# An antibody Fv against a Thermithiobacillus ComFB family protein

Target, a late competence development ComFB family protein: MEFENVHNYFEHLVFNQVRKQLQDVSQDFCEDVACVALNSLPPRYVRQSVDLLFYMSIEESKEMEGRVEAAVTQAIEYVSTRMRDREGI

Starting Fv: VH: EVQLVESGGDLVKPGGSLKLSCAASGFTFGPSMMSWVRQTPDKRLEWVATIQGPGLKTYYPDSVKGRFTISRDNAKNTLYLQMSSLKSEDSAMYYCARLAKENNEMEFYWGQGTLVTVSA VL: DIVMTQSPSSLTVTAGEKVTMSCTSSQSLYFAPAEINVLTWYQQKPGQPPKVLIYWASTRYSGVPDRFTGSGSGTDFTLTISSVQAEDLAVYYCQNYRPDYQTFGGGTKLELK

This is the structural model for those sequences.
Amino acid sequence: MEFENVHNYFEHLVFNQVRKQLQDVSQDFCEDVACVALNSLPPRYVRQSVDLLFYMSIEESKEMEGRVEAAVTQAIEYVSTRMRDREGI
Amino acid sequence: EVQLVESGGDLVKPGGSLKLSCAASGFTFGPSMMSWVRQTPDKRLEWVATIQGPGLKTYYPDSVKGRFTISRDNAKNTLYLQMSSLKSEDSAMYYCARLAKENNEMEFYWGQGTLVTVSA
Amino acid sequence: DIVMTQSPSSLTVTAGEKVTMSCTSSQSLYFAPAEINVLTWYQQKPGQPPKVLIYWASTRYSGVPDRFTGSGSGTDFTLTISSVQAEDLAVYYCQNYRPDYQTFGGGTKLELK
Repeated sequence: MEFENVHNYFEHLVFNQVRKQLQDVSQDFCEDVACVALNSLPPRYVRQSVDLLFYMSIEESKEMEGRVEAAVTQAIEYVSTRMRDREGI
Repeated sequence: EVQLVESGGDLVKPGGSLKLSCAASGFTFGPSMMSWVRQTPDKRLEWVATIQGPGLKTYYPDSVKGRFTISRDNAKNTLYLQMSSLKSEDSAMYYCARLAKENNEMEFYWGQGTLVTVSA
Repeated sequence: DIVMTQSPSSLTVTAGEKVTMSCTSSQSLYFAPAEINVLTWYQQKPGQPPKVLIYWASTRYSGVPDRFTGSGSGTDFTLTISSVQAEDLAVYYCQNYRPDYQTFGGGTKLELK
């Protein structure tokens, strides 16, 4: 029994936003940002993301993209602040 | 053997009303998202309405919002389009359409169309 | 609102020629949850309803000949016919589709000499 088709809805959205907002930074930084952003978003699991094309409106898609964009922006600030604090120690 | 058969197209005067029907078979109708799409005499395709399956959510472009009502009768496997305040711009071939994903493949079905003519 | 613009409006070519036509949307058609572009190409022959050729920008529908290729992403999409045949005489439409909004391009009419 495999669960390959059950995914967190926000994963690809977060990864896409990390790629848009960050260039020329370490992989570890991008991954830390992605984890923080995903943990700040409510759990939402879907079976086969293409099925959303039949249920999810353009309006809902834009609202979710905006929430994810903000979550990634906040995650960047959070991770950056933690790195500066560690250097001060 | 998916079949979509439209009926109810007619000649009507401006300001009139008309109800189109689409008889569906060969698929599970109740959960299916269904749409009406029209083709005007200049061959442009225009979406006119969508109804989602069990949720009953409906969507319309601004050009027909408030004048057209999409509905369905799942017991009869029939999709409807109630048109009112008809204008000459509404003259078109009206198609019933189904876009679905079945067995991990997309399926696209269009009926043969029913002709609506709005003229004085 | 999403506006779909097709060009050219018509083409006249000889059988065997390569044909390229474009479809441009006013907004990105990228659907990030599934990592696809929601763009469909249709062929409509006289007296028939439209038939799908390509969906998700580049996936050929079952039974569609290999000479039909869809490409592009975001806002710019192309349908290519590598070697036009007589049965390809039709109008070709692009479409964006979502539950709450569907839009079609104005079409490209393909004629053969």

The site is mostly helical, covering target residues from Tyr9 to Asn16 and from Gln48 to Glu65, with Met56 and Ser57 in a connecting loop. The heavy chain (HC) lies against target Gln48, Val50, Asp51 and Phe54. The light chain (LC) spans both stretches, mainly through CDR-L1 and CDR-L3. Numbering is sequential along each chain.

All structures and binding outcomes here are computed predictions, not measurements. Each round applies one or more swaps to the baseline, the best design up to that point.

## Around target Val50, Leu52 and Leu53

Round 1 combines HC Y59G + LC F31L + LC D100G. HC Tyr59 grazes target Ser57, and LC Phe31 packs against target Leu52 and Leu53. LC Asp100 rests on target Ser57 and Ile58 and hydrogen bonds to the Ile58 backbone. With these swaps, predicted binding comes out far weaker than for the baseline.

The variant has no reliable pose from which to read contacts. Losing aromatic surface and loosening two loops with glycine could both be costly, but the effects cannot be separated.

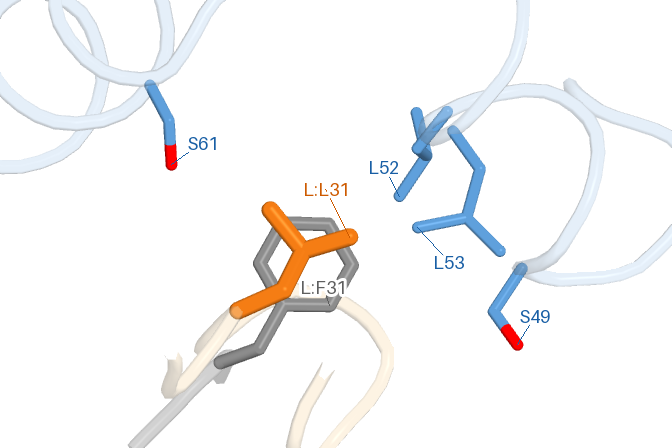
LC F31L near target Ser49, Leu52, Leu53 and Ser61, with the old side chain gray, the new one orange and target residues blue. Only one of the repeated predictions is pictured each time, with dashes for its possible hydrogen bonds; some don't hold up in repeat predictions, and the text doesn't count them.

Round 2 makes the single swap LC A34H, where the alanine sits against target Ser49 and Val50. The expectation is that this weakens binding. The complex cannot be modelled with confidence, though a plausible reading is that an imidazole ring is too bulky for a spot that suits a methyl group.

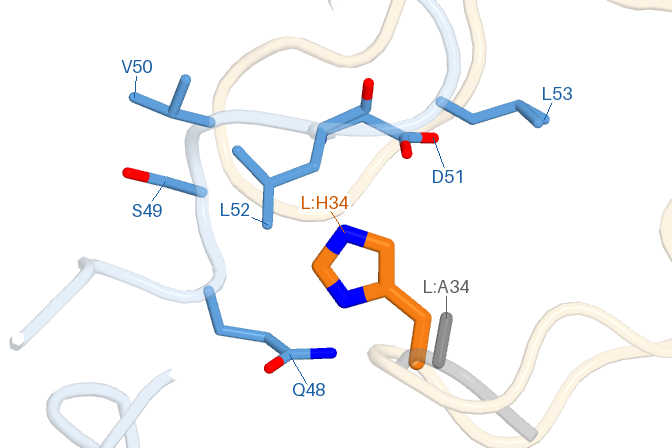
LC A34H beside the target stretch from Gln48 to Leu53.

## LC Tyr97 and other edge contacts

Round 3 tests LC Q27K + Y30P + Y97M. The original residues make only glancing contact: Gln27 with target Lys62, Tyr30 with target Asn16, and Tyr97 with target Leu53 and Phe54. The result is likely a far poorer binder than the baseline.

No dependable pose emerges, and such light contacts do not explain so large a loss. Proline may distort CDR-L1, or the new lysine may repel target Lys62.

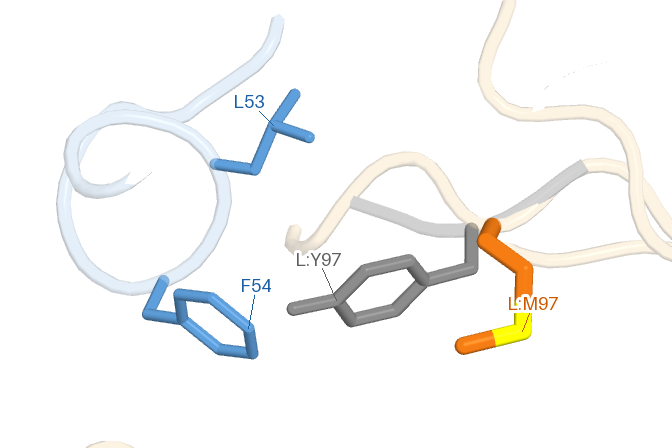
LC Y97M near target Leu53 and Phe54, with the variant superimposed on the earlier design's pose.

Round 4 stays within CDR-L3, with LC Y97H + P99K + Y101A. Tyr97 skims target Leu53 and Phe54, Pro99 packs along target Leu53 to Met56, and Tyr101 leans on target Ile58. In predicted binding, the advantage goes to the baseline. The variant's placement is uncertain. Putting a charge on a hydrophobic patch while removing a ring from Ile58 may account for the loss.

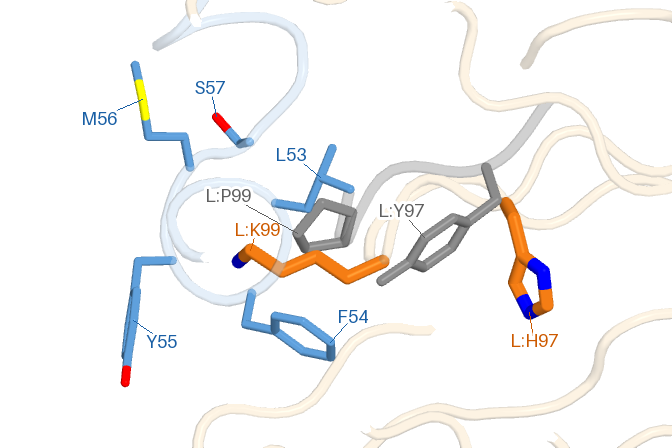
LC P99K + Y97H alongside target Leu53, Phe54, Tyr55, Met56 and Ser57.

Round 5 brings together HC A100T + LC Y97E + LC Y101F. HC Ala100 just reaches target Phe54, LC Tyr97 borders target Leu53 and Phe54, and LC Tyr101 contacts target Ile58. The variant is dropped, as it is predicted to bind worse.

HC Thr100 and LC Phe101 keep their predecessors' contacts. LC Glu97 finds no stable partner, and LC Pro99 loses target Met56. A carboxylate beside nonpolar side chains is the natural suspect, although it is not tested alone.

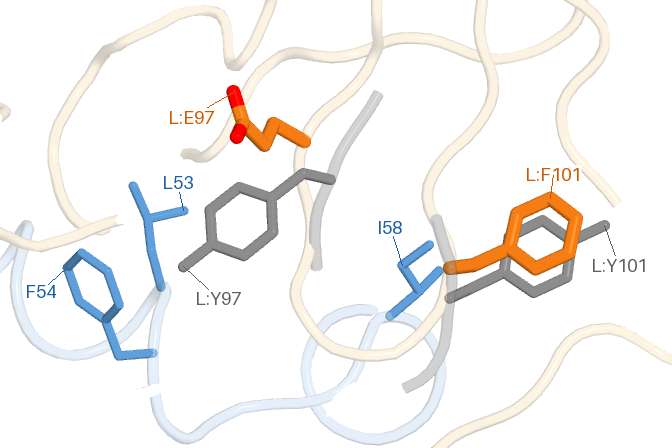
LC Y101F + Y97E with target Leu53, Phe54 and Ile58.

## The target helices and the Met56 loop

Round 6 introduces LC P33F. The proline packs against target Tyr9 and Leu13, and its backbone hydrogen bonds to target Ser49. With this swap, computed binding comes out stronger, and the variant becomes the baseline.

LC Phe33 retains those interactions and extends to target Leu52, Met56, Ser61 and Met64. Elsewhere, HC Lys57 gains a salt bridge to target Glu60. The ring probably fills a largely hydrophobic pocket between the helices that proline only begins to enter.

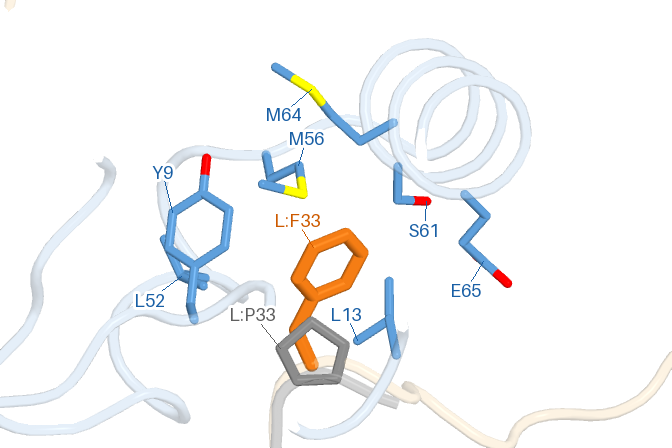
LC P33F among target Tyr9, Leu13, Leu52, Met56, Ser61, Met64 and Glu65.

Round 7 applies HC A100Y + LC E35S + LC R98T. HC Ala100 is at the margin of target Phe54, and LC Glu35 lies against target His12. LC Arg98 packs on target Ile58 and hydrogen bonds to Ser61 and to the backbone of Met56 and Ser57. These swaps are expected to weaken binding greatly.

The model settles on no trustworthy pose. Threonine is too short to reproduce the arginine's hydrogen bond network, which is a likely cause, but the other swaps may contribute.

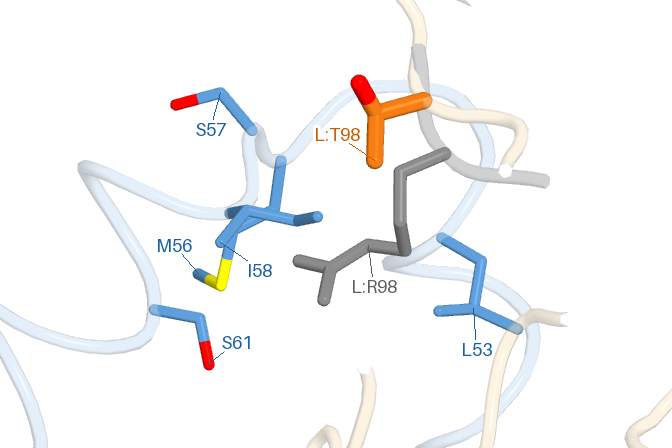
LC R98T near target Leu53, Met56, Ser57, Ile58 and Ser61.

## Around target Phe54

Round 8 examines LC P99V. In the current baseline, the proline contacts target Leu53, Phe54 and Met56. The variant is likely on par with the baseline as a binder and is not adopted. Valine touches only Phe54, which suggests that the proline's other contacts add little.

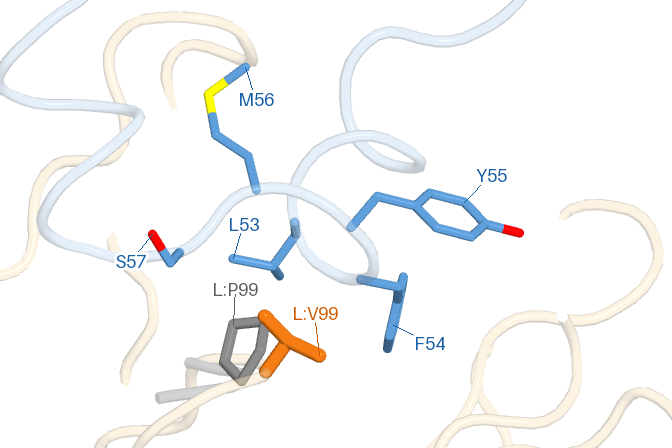
LC P99V against the target segment from Leu53 to Ser57.

Round 9 replaces the same proline, with its contacts to target Leu53, Phe54 and Met56, through LC P99L. Predicted binding is a tie, so the baseline stands.

Leucine covers target Phe54, Tyr55 and Met56, and LC Ile36 picks up target Val50. Meanwhile, the HC Lys57 salt bridge disappears and LC Asp100 stops packing on target Ile58. The gains and losses may cancel.

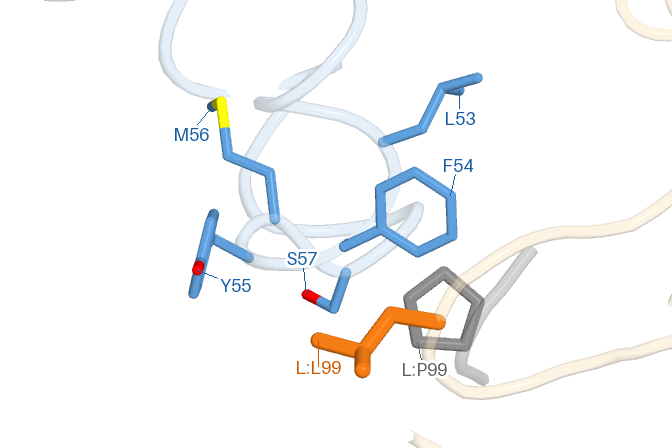
LC P99L with target Leu53, Phe54, Tyr55, Met56 and Ser57.

Round 10 combines HC L99V + HC K101Y + LC P99V. HC Leu99 now only brushes target Phe54, while LC Pro99 contacts target Leu53, Phe54 and Met56. HC Lys101 packs on target Val50 and Phe54, hydrogen bonds to Gln48 and forms a salt bridge with Asp51. This variant is predicted to bind better, and all three swaps enter the baseline.

Both valines pack on target Phe54, and HC Tyr101 lies across target Gln48, Val50 and Phe54. LC Gln27 gains a hydrogen bond to target Lys62. The salt bridges to target Asp51 and Glu60 are gone, as is the hydrogen bond from HC Asn104 to target Gln48.

Closer nonpolar packing seems to outweigh these polar interactions, perhaps because water competes for them. Since LC P99V alone was neutral, the HC pair is the likelier source of the gain, though neither swap is isolated.

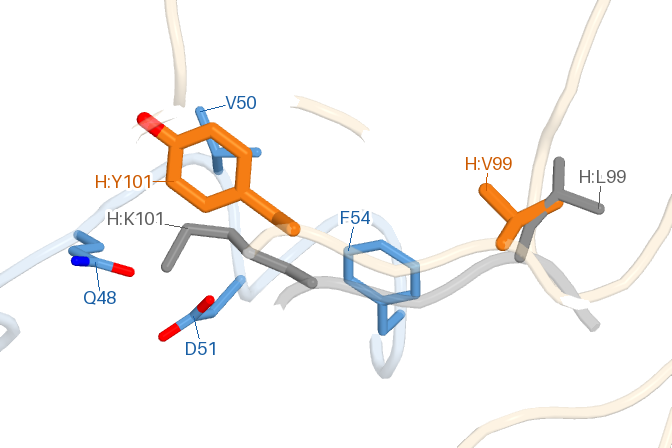
HC K101Y + L99V around target Gln48, Val50, Asp51 and Phe54.

Round 11 tries LC V99L, where the valine touches only target Phe54. With leucine, modelled binding comes out about equal, and valine stays. The longer side chain adds target Tyr55 and Met56 to no evident benefit. Proline, valine and leucine all reach Phe54, which may be all that this position needs.

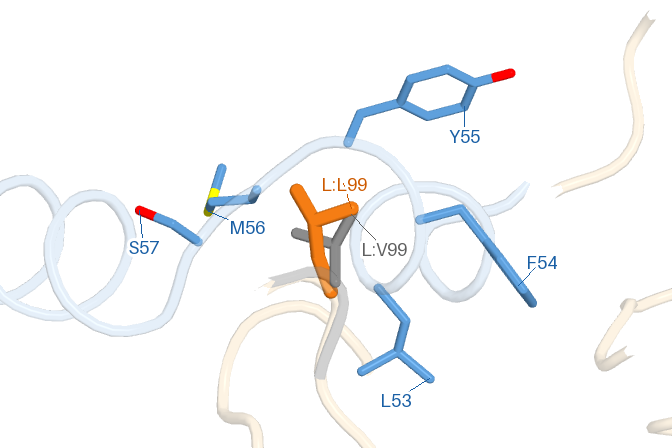
LC V99L beside target residues Leu53 to Ser57.

Round 12 makes HC A100R, replacing an alanine that hardly meets target Phe54. The prediction is that binding is essentially unchanged, and the swap is not retained. Arginine makes the same marginal contact, so its side chain probably stays largely outside the interface.

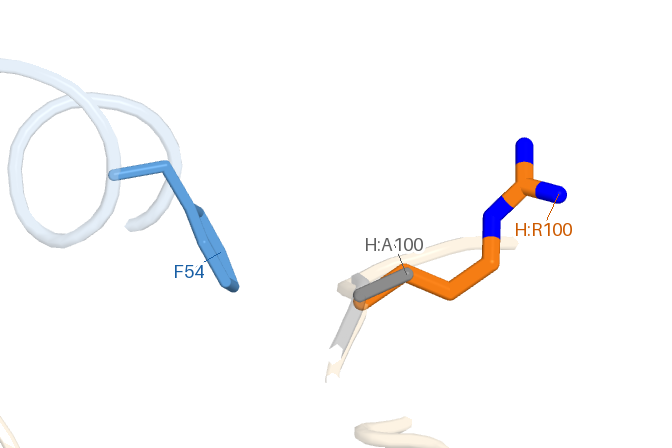
HC A100R next to target Phe54.

## CDR-L1 and the neighbouring loops

Round 13 tests LC F33T. The phenylalanine contacts target Tyr9, Leu13, Leu52, Met56, Ser61 and Met64, with a backbone hydrogen bond to Ser49. The variant is likely a much poorer binder than the baseline.

Threonine keeps only Tyr9, and LC Ala32 loses target Leu13. HC Gln52 gains a hydrogen bond to the target Tyr55 backbone, while LC Val99 gains one to the Leu53 backbone and packs on Met56. These apparently cannot compensate for an emptied pocket.

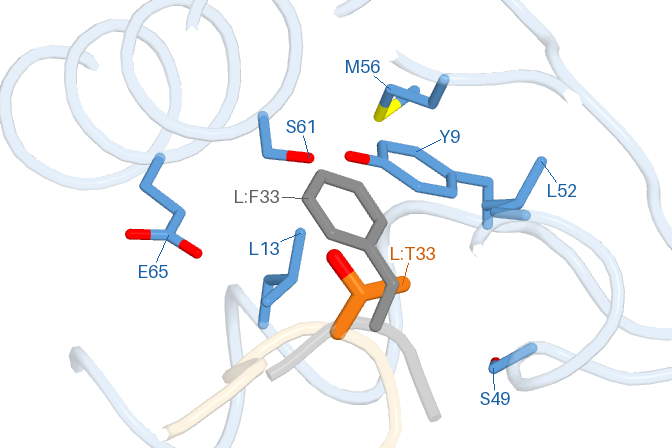
LC F33T among target Tyr9, Leu13, Ser49, Leu52, Met56, Ser61 and Glu65.

Round 14 applies HC V99T + LC F33N + LC D100S. HC Val99 packs on target Phe54, LC Phe33 occupies the pocket between the helices, and LC Asp100 contacts target Ser57 and Ile58. In computed binding, the baseline holds a large advantage.

HC Thr99 still meets Phe54, and LC Ser100 keeps the hydrogen bond to Ile58 but no longer packs on it. LC Asn33 retains only target Leu13, Leu52 and the Ser49 hydrogen bond. LC Ala32 again loses Leu13, and LC Arg98 loses its bond to Ser57. The resemblance to round 13 points to the missing ring, without excluding the other swaps.

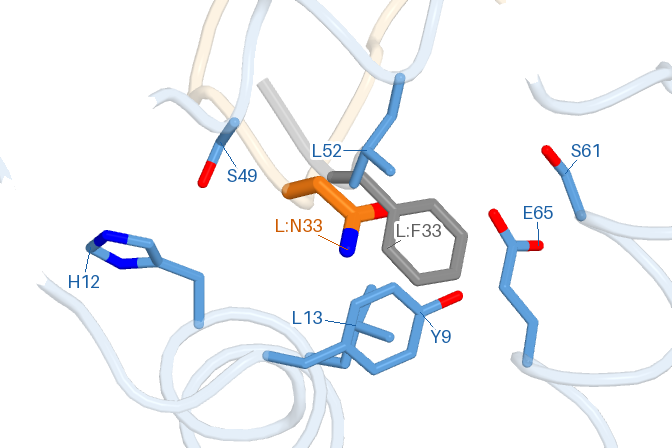
LC F33N with target Tyr9, His12, Leu13, Ser49, Leu52, Ser61 and Glu65.

Round 15 tests HC V99Y + HC Y101S + LC A34L. HC Val99 contacts target Phe54, HC Tyr101 covers target Gln48, Val50 and Phe54, and LC Ala34 abuts target Ser49 and Val50. The variant is dropped, with binding predicted to be far worse.

HC Tyr99 scarcely reaches Phe54. HC Ser101 hydrogen bonds to target Asp51 and still touches Phe54, but gives up Gln48 and Val50. LC Leu34 packs on target Val50 and Leu53, while LC Phe33 shifts toward target Val46 and Gln48, losing Leu13, Met56 and its Ser49 bond. Together with round 2, this suggests that bulk at LC position 34 displaces the loop, though the HC swaps may share the cost.

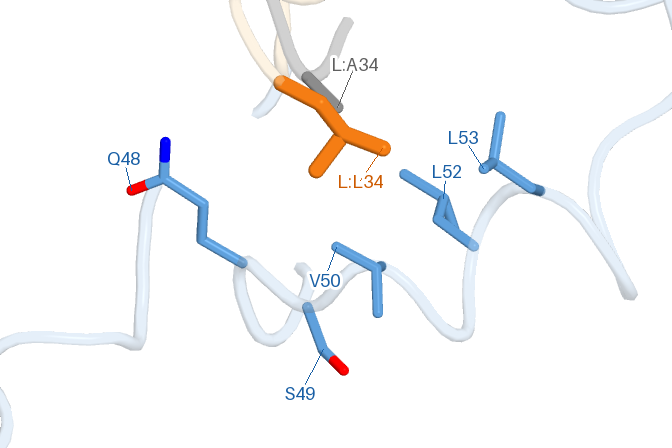
LC A34L near target Gln48, Ser49, Val50, Leu52 and Leu53.

## The resulting interface

The best design is that of round 10, carrying HC L99V + K101Y and LC P33F + P99V. It is predicted to bind far better than the starting Fv, with moderate confidence in the modelled interface.

Final Fv: VH: EVQLVESGGDLVKPGGSLKLSCAASGFTFGPSMMSWVRQTPDKRLEWVATIQGPGLKTYYPDSVKGRFTISRDNAKNTLYLQMSSLKSEDSAMYYCARVAYENNEMEFYWGQGTLVTVSA VL: DIVMTQSPSSLTVTAGEKVTMSCTSSQSLYFAFAEINVLTWYQQKPGQPPKVLIYWASTRYSGVPDRFTGSGSGTDFTLTISSVQAEDLAVYYCQNYRVDYQTFGGGTKLELK

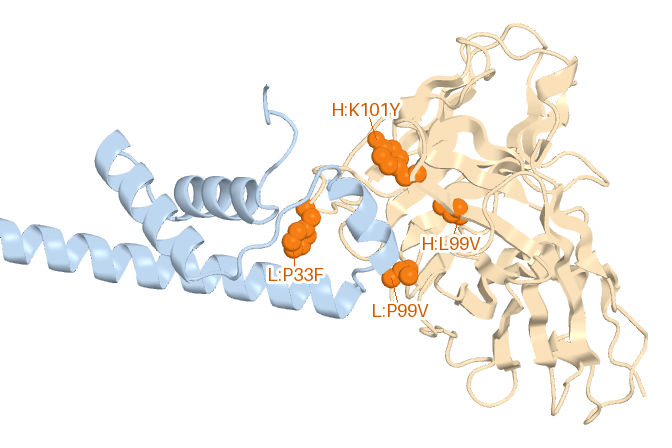
The whole final complex, with the target pale blue, the binder pale orange and the side chains that differ from the start as orange spheres.

The predictions favor a large hydrophobic ring at LC position 33, filling the pocket lined by target Tyr9, Leu13, Leu52, Met56 and Met64. They also favor nonpolar packing around target Phe54 and Val50, supplied here by HC Val99 and Tyr101 together with HC Met33 and Met106. LC position 99 accepts proline, valine or leucine, and HC position 100 tolerates alanine or arginine.

On the less direct evidence of combined swaps, they favor keeping the aromatic LC Phe31 and Tyr97, along with the hydrogen bonds from LC Arg98 and Asp100 to the target backbone at Met56 to Ile58. The changes to avoid are small polar residues at LC position 33, bulk at LC position 34 and, more tentatively, new charges at LC positions 97 and 99, against target Leu53 and Phe54.